# Editing a nanobody against a SirA-like response regulator

The target is a SirA-like two-component response regulator from Candidatus Kinetoplastibacterium, possibly a single domain of it.

Target sequence: MEKEKFDKNSNDDMHYYDDILDVTKLSCPIPILNTKKALSKMDSGKILRITISSNVDSLNDFIIFAKQTGNSIVLKEKYKENGLEYTVIYIRRR

Starting nanobody, numbered sequentially along the chain: QVQLVETGGGLVQPGGSLRLSCTASGFTLGDYNVTWYRQAPGKQRELVAVIIRIPSRTNYTDSVRGRFTISRDNTKNMVYLQMNSLKPEDTAVYYCNVPVLDSWGQGTQVTVSS

Structure prediction before any mutation:
């Protein structure tokens, strides 16, 4: 891979996405509403990276949302930052 | 009361450089993911560069990787896009945006022409 040694902020450390959203500072139902809005602006097959609070209810809401709207959660990651946990989900637009 | 203002656009020759600035009022840019988008005539707006809060990283679309650098100055509440080795295909209106707030500026025109 000709890029691997020369990429200073390499995508090799992160999964691919076409757009991002961080809803960690929002309360229900605003995270889902913002996600629906962001997905509506994207072409089919594009990937949205979303950062959410790591609580069970938030993740379950996104799982239900994806199933009900035909969008796919293709990856989930967890991060710890300053003692707080976050979940990052990657949603592919239908 | 949330506002973003882009400055620094202009006309440059191929191979030239420009630095775009994004200034925020009404909120602290450092608390959010901040993106630069561009829109060329007749095309959809596309993501160019992003400062990601979690994990703390910068990222770029492939067509600008290695040529553009996004950075932040928290003391001035500003985000920059340094654009080097500019090409005619970089011609577009550039916007800074905070996706979660859906906050957009008016944009700044960048034109790369010989």
């Amino acid at each position: 891979m000709e890029k691997e040694k020369f990429d200073k902020n390499s995508n090799d450390d992160m999964h691919y996405y076409d757009d991002i959203l961080d809803v960690t500072k929002l309360s229900c139902p605003i995270p889902i509403l913002n996600t629906k809005k962001a997905l509506s602006k994207m072409d089919s097959g594009k990937i949205l990276r979303i950062t959410i609070s790591s609580n069970v209810d938030s993740l379950n809401d996104f799982i239900i949302f994806a199933k009900q709207t035909g969008n796919s959660i293709v990856l989930k990651e967890k991060y710890k930052e300053n003692g707080l946990e976050y979940t990052v989900i990657y949603i592919r637009r239908r | 009361q949330v506002q973003l203002v882009e400055t620094g656009g202009g006309l440059v020759q191929p191979g030239g450089s420009l630095r775009l600035s994004c200034t925020a009022s009404g909120f602290t840019l450092g608390d959010y993911n901040v993106t630069w988008y561009r829109q060329a005539p007749g095309k959809q707006r596309e993501l160019v560069a992003v400062i990601i809060r979690i994990p703390s990283r910068t990222n770029y679309t492939d067509s600008v990787r290695g040529r553009f650098t996004i950075s932040r100055d928290n003391t001035k509440n500003m985000v920059y896009l340094q654009m080097n080795s500019l090409k005619p295909e970089d011609t577009a209106v550039y916007y800074c945006n905070v996706p979660v707030l859906d906050s957009w500026g008016q944009g700044t025109q960048v034109t790369v022409s010989s």

Every structure and outcome here comes from a model's predictions, and none has been measured.

## 1. R53H

The binder's R53, in CDR2, forms a salt bridge with target D22 and a hydrogen bond with target T24. With histidine there, the design ranks far lower than the incumbent, which is the best design so far and here the starting nanobody. No reliable pose emerges. Histidine is shorter and mostly neutral, so it probably cannot replace the salt bridge.

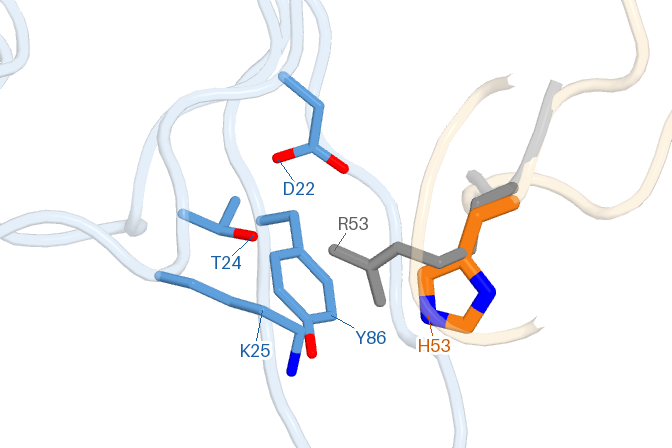
R53H beside target D22, T24 and K25, with the old side chain in gray, the new one in orange and target residues in blue. The close-ups each come from a single predicted structure, whose polar contacts are dashed; the description keeps to bonds found in a majority of the models.

## 2. R53T

Threonine now replaces the same arginine, the partner of target D22 and T24. Predicted affinity decreases sharply, and the model cannot place the binder with confidence. A hydroxyl can make hydrogen bonds, but it likely offers too little without arginine's reach and charge.

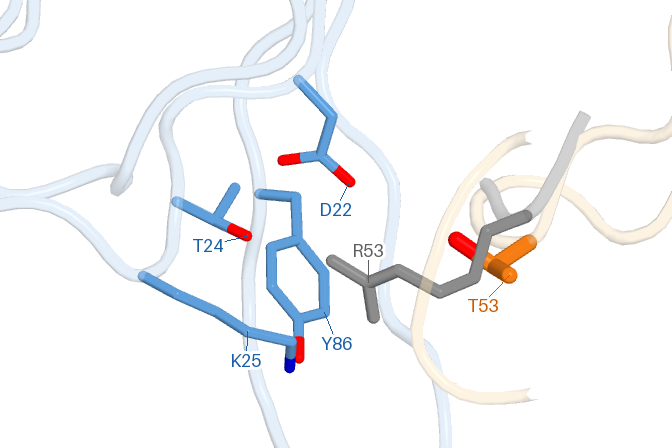
R53T with target D22, T24 and K25.

## 3. V100K

The binder's V100, in CDR3, packs against target L21, D22, V23 and L26. Lysine is predicted to impair binding severely, and the pose becomes uncertain. Despite the nearby aspartate, this patch is largely hydrophobic, and burying a long, charged side chain there is probably costly.

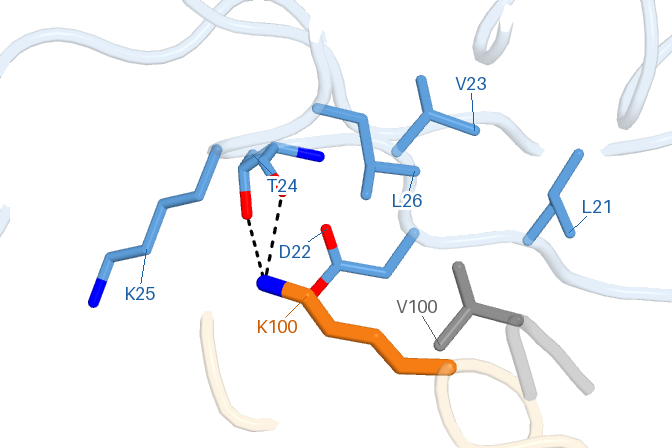
V100K beside the target stretch from L21 to L26.

## 4. I54F

In CDR2, the binder's I54 rests on target T51, Y79 and Y86 and makes a backbone hydrogen bond with target R49. The phenylalanine design ranks far lower and has no dependable pose. Since both side chains are hydrophobic, the likely problem is shape: a flat ring may not fit where branched isoleucine does.

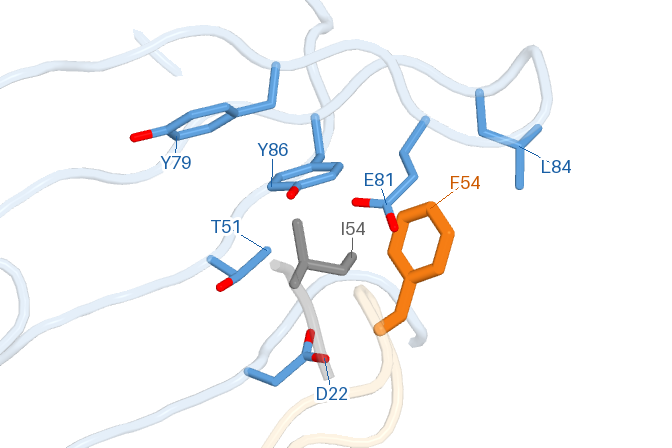
I54F among target T51, Y79 and Y86.

## 5. I54W

This edit puts tryptophan in place of the isoleucine that contacts target R49, T51, Y79 and Y86. The modelled interface deteriorates greatly, again leaving no trustworthy pose. The result supports the idea that this site has little room for aromatic bulk.

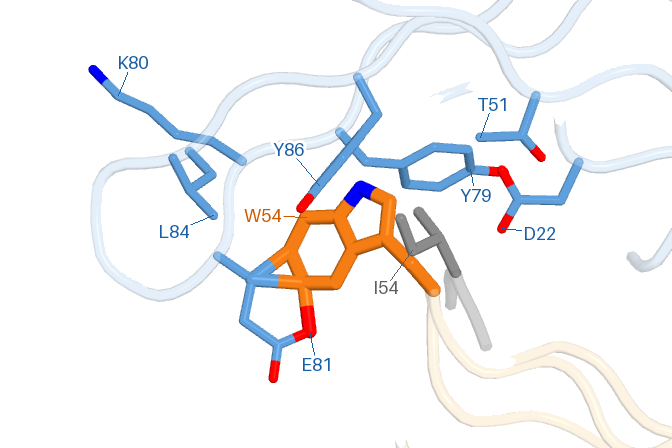
I54W with target T51, Y79, E81 and Y86.

## 6. P55G

The binder's P55, also in CDR2, lies against target M14 and Y79. Glycine ranks lower, and the binder's placement is unresolved. Proline supplies a nonpolar surface and restricts the backbone, so its removal may both cost packing and loosen the loop that presents R53 and I54.

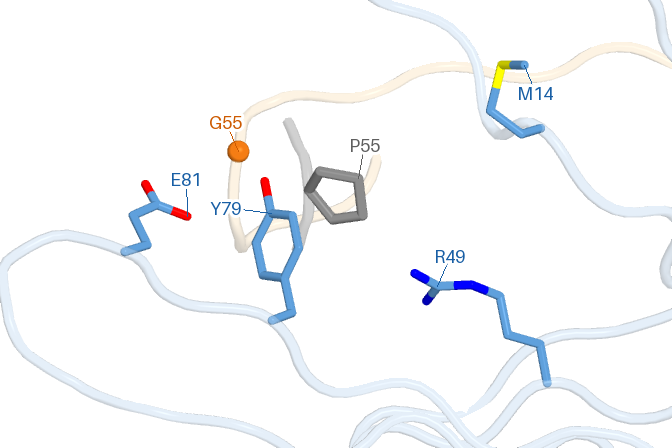
P55G near target M14 and Y79.

## 7. R57Q

The binder's R57, in CDR2, packs on target M14 without forming a salt bridge. Glutamine is predicted to improve binding, and this design becomes the incumbent.

Q57 still touches M14. Binder I52 trades target M14 for R49, while binder I54 loses target Y79. These exchanges offer no clear explanation, though shedding an unpaired charge while keeping the packing may help.

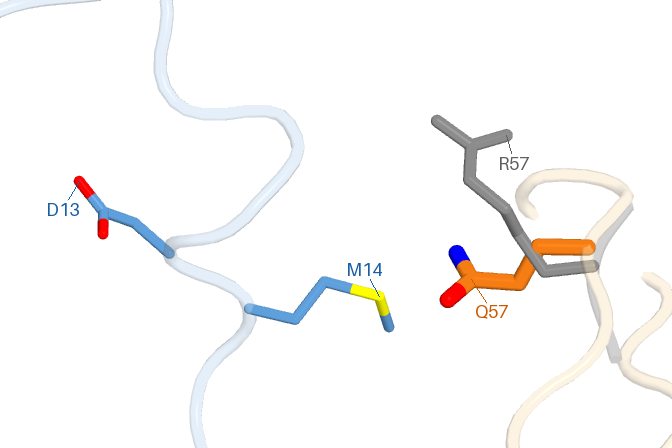
R57Q beside target D13 and M14.

## 8. N33D

In CDR1, the binder's N33 packs on target I20, and aspartate adds a negative charge at nearly the same size. Predicted affinity increases substantially, so the new incumbent carries both R57Q and N33D.

The pose shifts, D33 stays against I20, and binder I52 now packs on I20 too. Yet D33 also sits near target D22, a like charge that should repel it. The added packing may contribute, but the contacts do not account well for so large a gain.

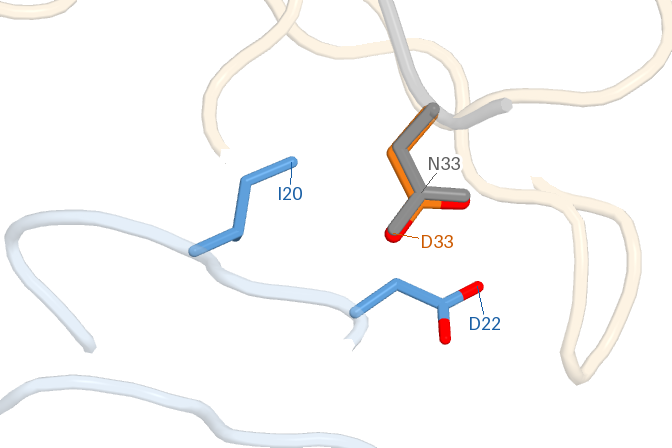
N33D with target I20 and D22.

## 9. R53T

Threonine is tested again at binder position 53, now alongside Q57 and D33. Here the arginine bonds to target D22 and T24 and lies near the like charge of target K25. The design ranks lower than the incumbent.

T53 only grazes D22, while binder D31 gains a backbone hydrogen bond with K25. That bond and the removal of a possible repulsion apparently cannot repay the loss of arginine's interactions.

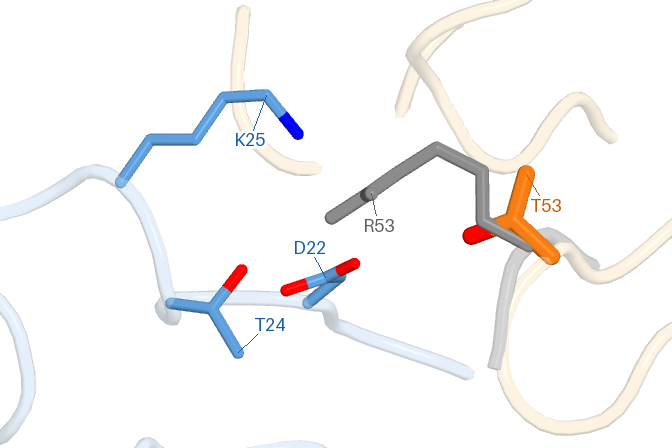
R53T in the Q57 and D33 background, with target D22, T24 and K25.

## 10. N59F

The binder's N59, in CDR2, touches target M14 and hydrogen bonds with target Y17. With phenylalanine, the modelled interface deteriorates markedly.

F59 packs on target Y16 and Y17, but the pose moves and binder I52 leaves target I20. The ring cannot reproduce the hydrogen bond, and its bulk may displace packing elsewhere. New aromatic contacts alone do not guarantee a gain.

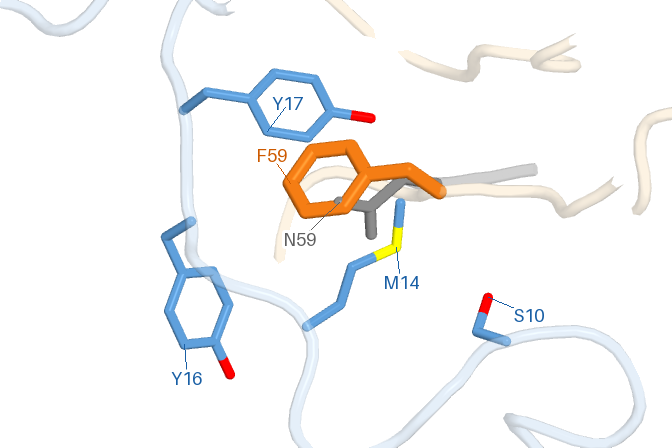
N59F near target M14, Y16 and Y17.

## 11. R53I

Isoleucine offers a hydrophobic alternative to binder R53, which bonds to target D22 and T24 near K25. The edit is predicted to impair binding.

In a shifted pose, I53 merely brushes target D22, K25 and E81, and binder D31 again gains a backbone hydrogen bond with K25. Histidine, threonine and isoleucine all fall short, suggesting that the site needs a long, positive side chain.

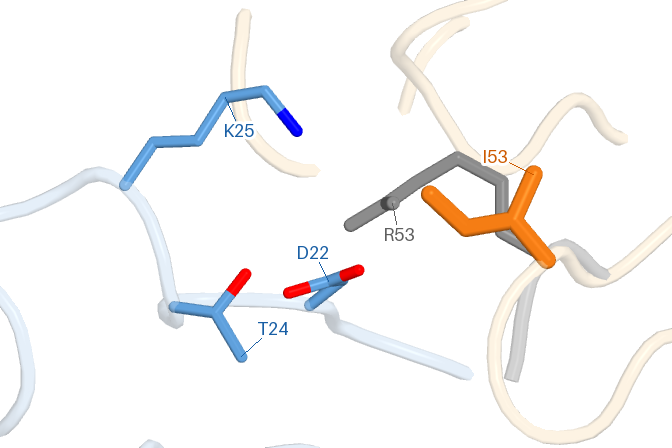
R53I beside target D22, T24 and K25.

## 12. S56Q

The binder's S56, in CDR2, has no consistent contact with the target. Glutamine leaves the ranking essentially unchanged, and the incumbent keeps serine. Q56 makes only a glancing contact with target E81, so the position probably lies too far toward the edge for this edit to matter.

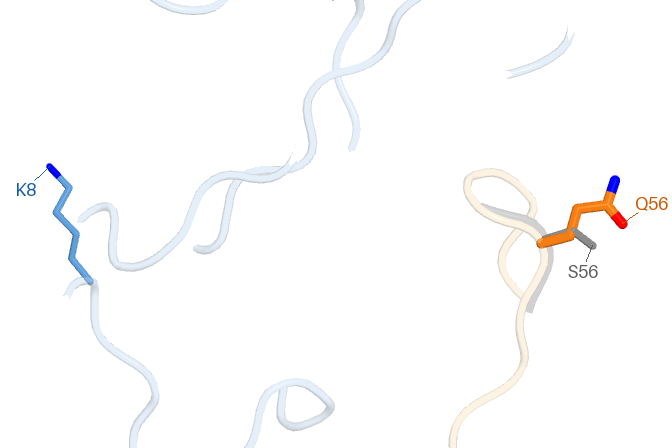
S56Q shown with target K8.

## 13. I52R

The binder's I52, in CDR2, packs against target I20 and R49. Arginine brings a steep decrease in predicted affinity.

The pose shifts, with R52 retaining both contacts and forming a salt bridge with target D13. It also places a positive charge beside R49. Repulsion and a poorer fit against hydrophobic I20 plausibly outweigh the new bridge.

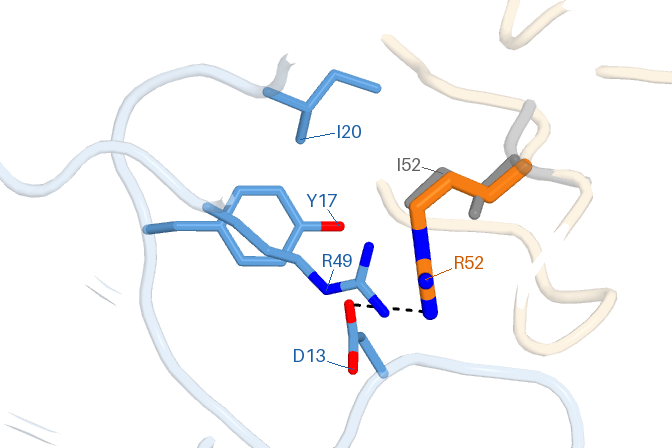
I52R among target D13, Y17, I20 and R49.

## 14. D102P

In CDR3, the binder's D102 packs on target K37 and forms salt bridges with target K37 and K41. The proline design ranks about level with the incumbent and is not carried forward.

The pose moves, and P102 has no lasting target contact. The bridges seem dispensable, perhaps because water competes well for charges on a protein's surface.

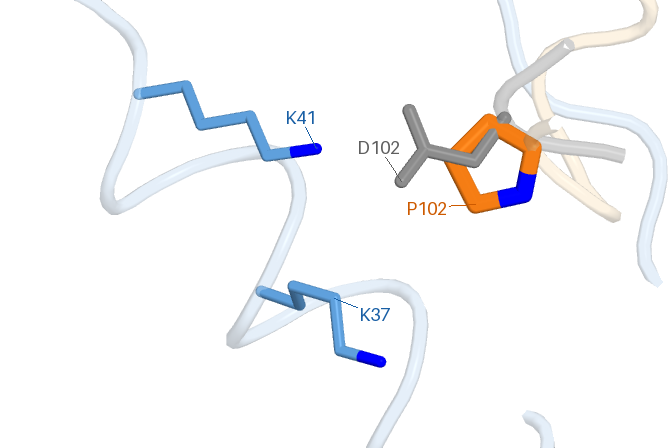
D102P with target K37 and K41.

## 15. T35A

The binder's T35, in CDR1, rests against target I20. With alanine, the modelled interface improves, and T35A joins R57Q and N33D in the incumbent.

A35 touches I20 only lightly, and binder D33 no longer packs on it. As the pose shifts, however, the binder's framework residue L47 gains packing on target Y17 and D18. The smaller side chain may let the framework settle more comfortably against the target.

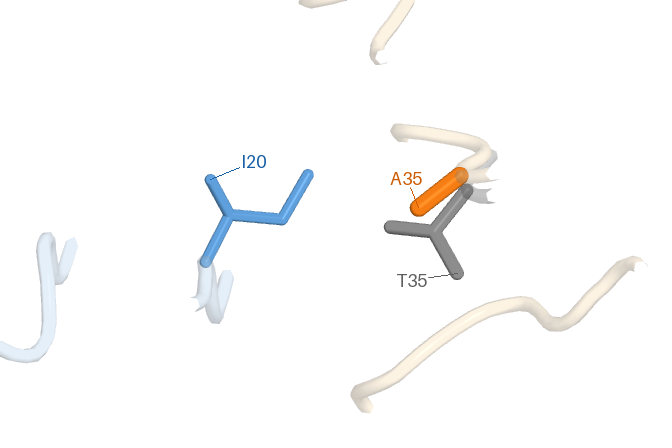
T35A beside target I20.

## 16. I54Q

In the current incumbent, binder I54 packs on target T51 and Y86 and keeps its backbone hydrogen bond with target R49. Glutamine ranks far lower.

Q54 retains only the Y86 contact, and binder Y32 loses its packing on target K25. Taken with the two aromatic edits, this suggests that the site needs both hydrophobicity and a compact shape, which may also position the backbone for its bond.

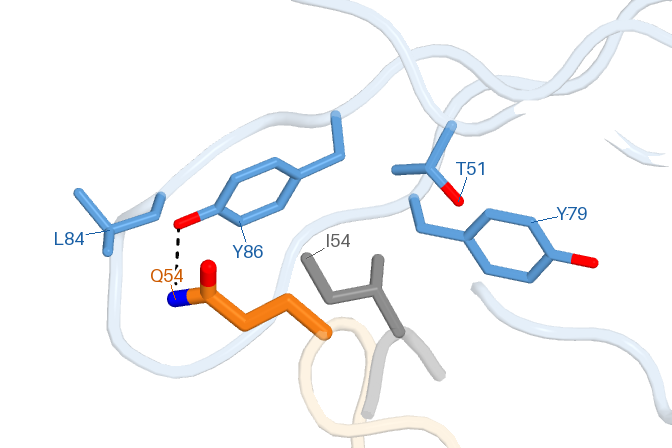
I54Q among target T51, Y79 and Y86.

## 17. P99Y

The binder's P99, in CDR3, sits against target I20 and L21. Predicted affinity decreases with tyrosine, so the incumbent stands.

Y99 packs on target L26 instead. Binder D31 gains packing on target K25, and binder D33 gains a backbone hydrogen bond with target D22 and a salt bridge with target R49. In the binder's framework, though, Q44 loses its hydrogen bond with target D43, and L47 leaves target Y17 and D18. The large ring probably disturbs the overall fit more than the new bonds help it.

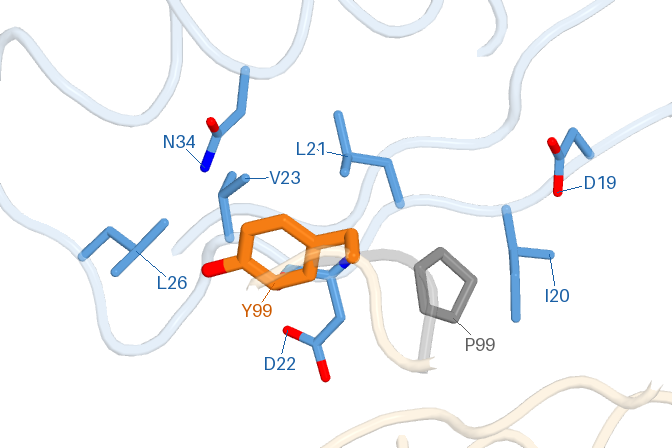
P99Y with target I20, L21, D22 and L26.

## What this target wants from a binder

The best design is number 15, which combines R57Q, N33D and T35A. It ranks far higher than the start, and its interface is predicted with confidence.

Final sequence: QVQLVETGGGLVQPGGSLRLSCTASGFTLGDYDVAWYRQAPGKQRELVAVIIRIPSQTNYTDSVRGRFTISRDNTKNMVYLQMNSLKPEDTAVYYCNVPVLDSWGQGTQVTVSS

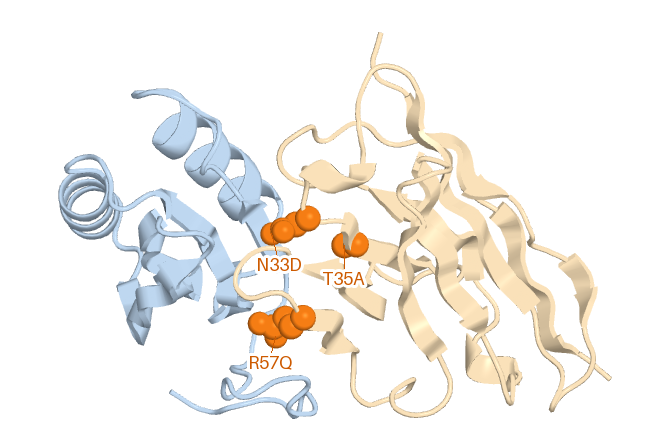
The final complex, with the target in pale blue, the binder in pale orange and the side chains that differ from the start as orange spheres.

In CDR2, the predictions favor arginine at binder position 53 to reach target D22 and T24, and isoleucine at 54 to fit against target T51 and Y86. Around these, they favor hydrophobic I52 on target I20 and R49, rigid P55 on target Y79, neutral Q57 on target M14, and polar N59 bonded to target Y17.

In CDR3, they favor compact, nonpolar P99 and V100 against the target patch formed by I20, L21 and L26. In CDR1, they prefer a small residue at 35 and aspartate at 33, although the reason for the aspartate's large benefit remains unclear. The binder's framework also takes part, with Y37 on target D19, Q44 on D43 and L47 on Y17 and D18, but these positions are untested.

Binder positions 56 and 102 each tolerate the one edit tried. Elsewhere, the predictions argue against positive charge at 52 or 100, aromatic bulk at 54, 59 or 99, glutamine at 54, glycine at 55, and shorter, uncharged replacements for R53.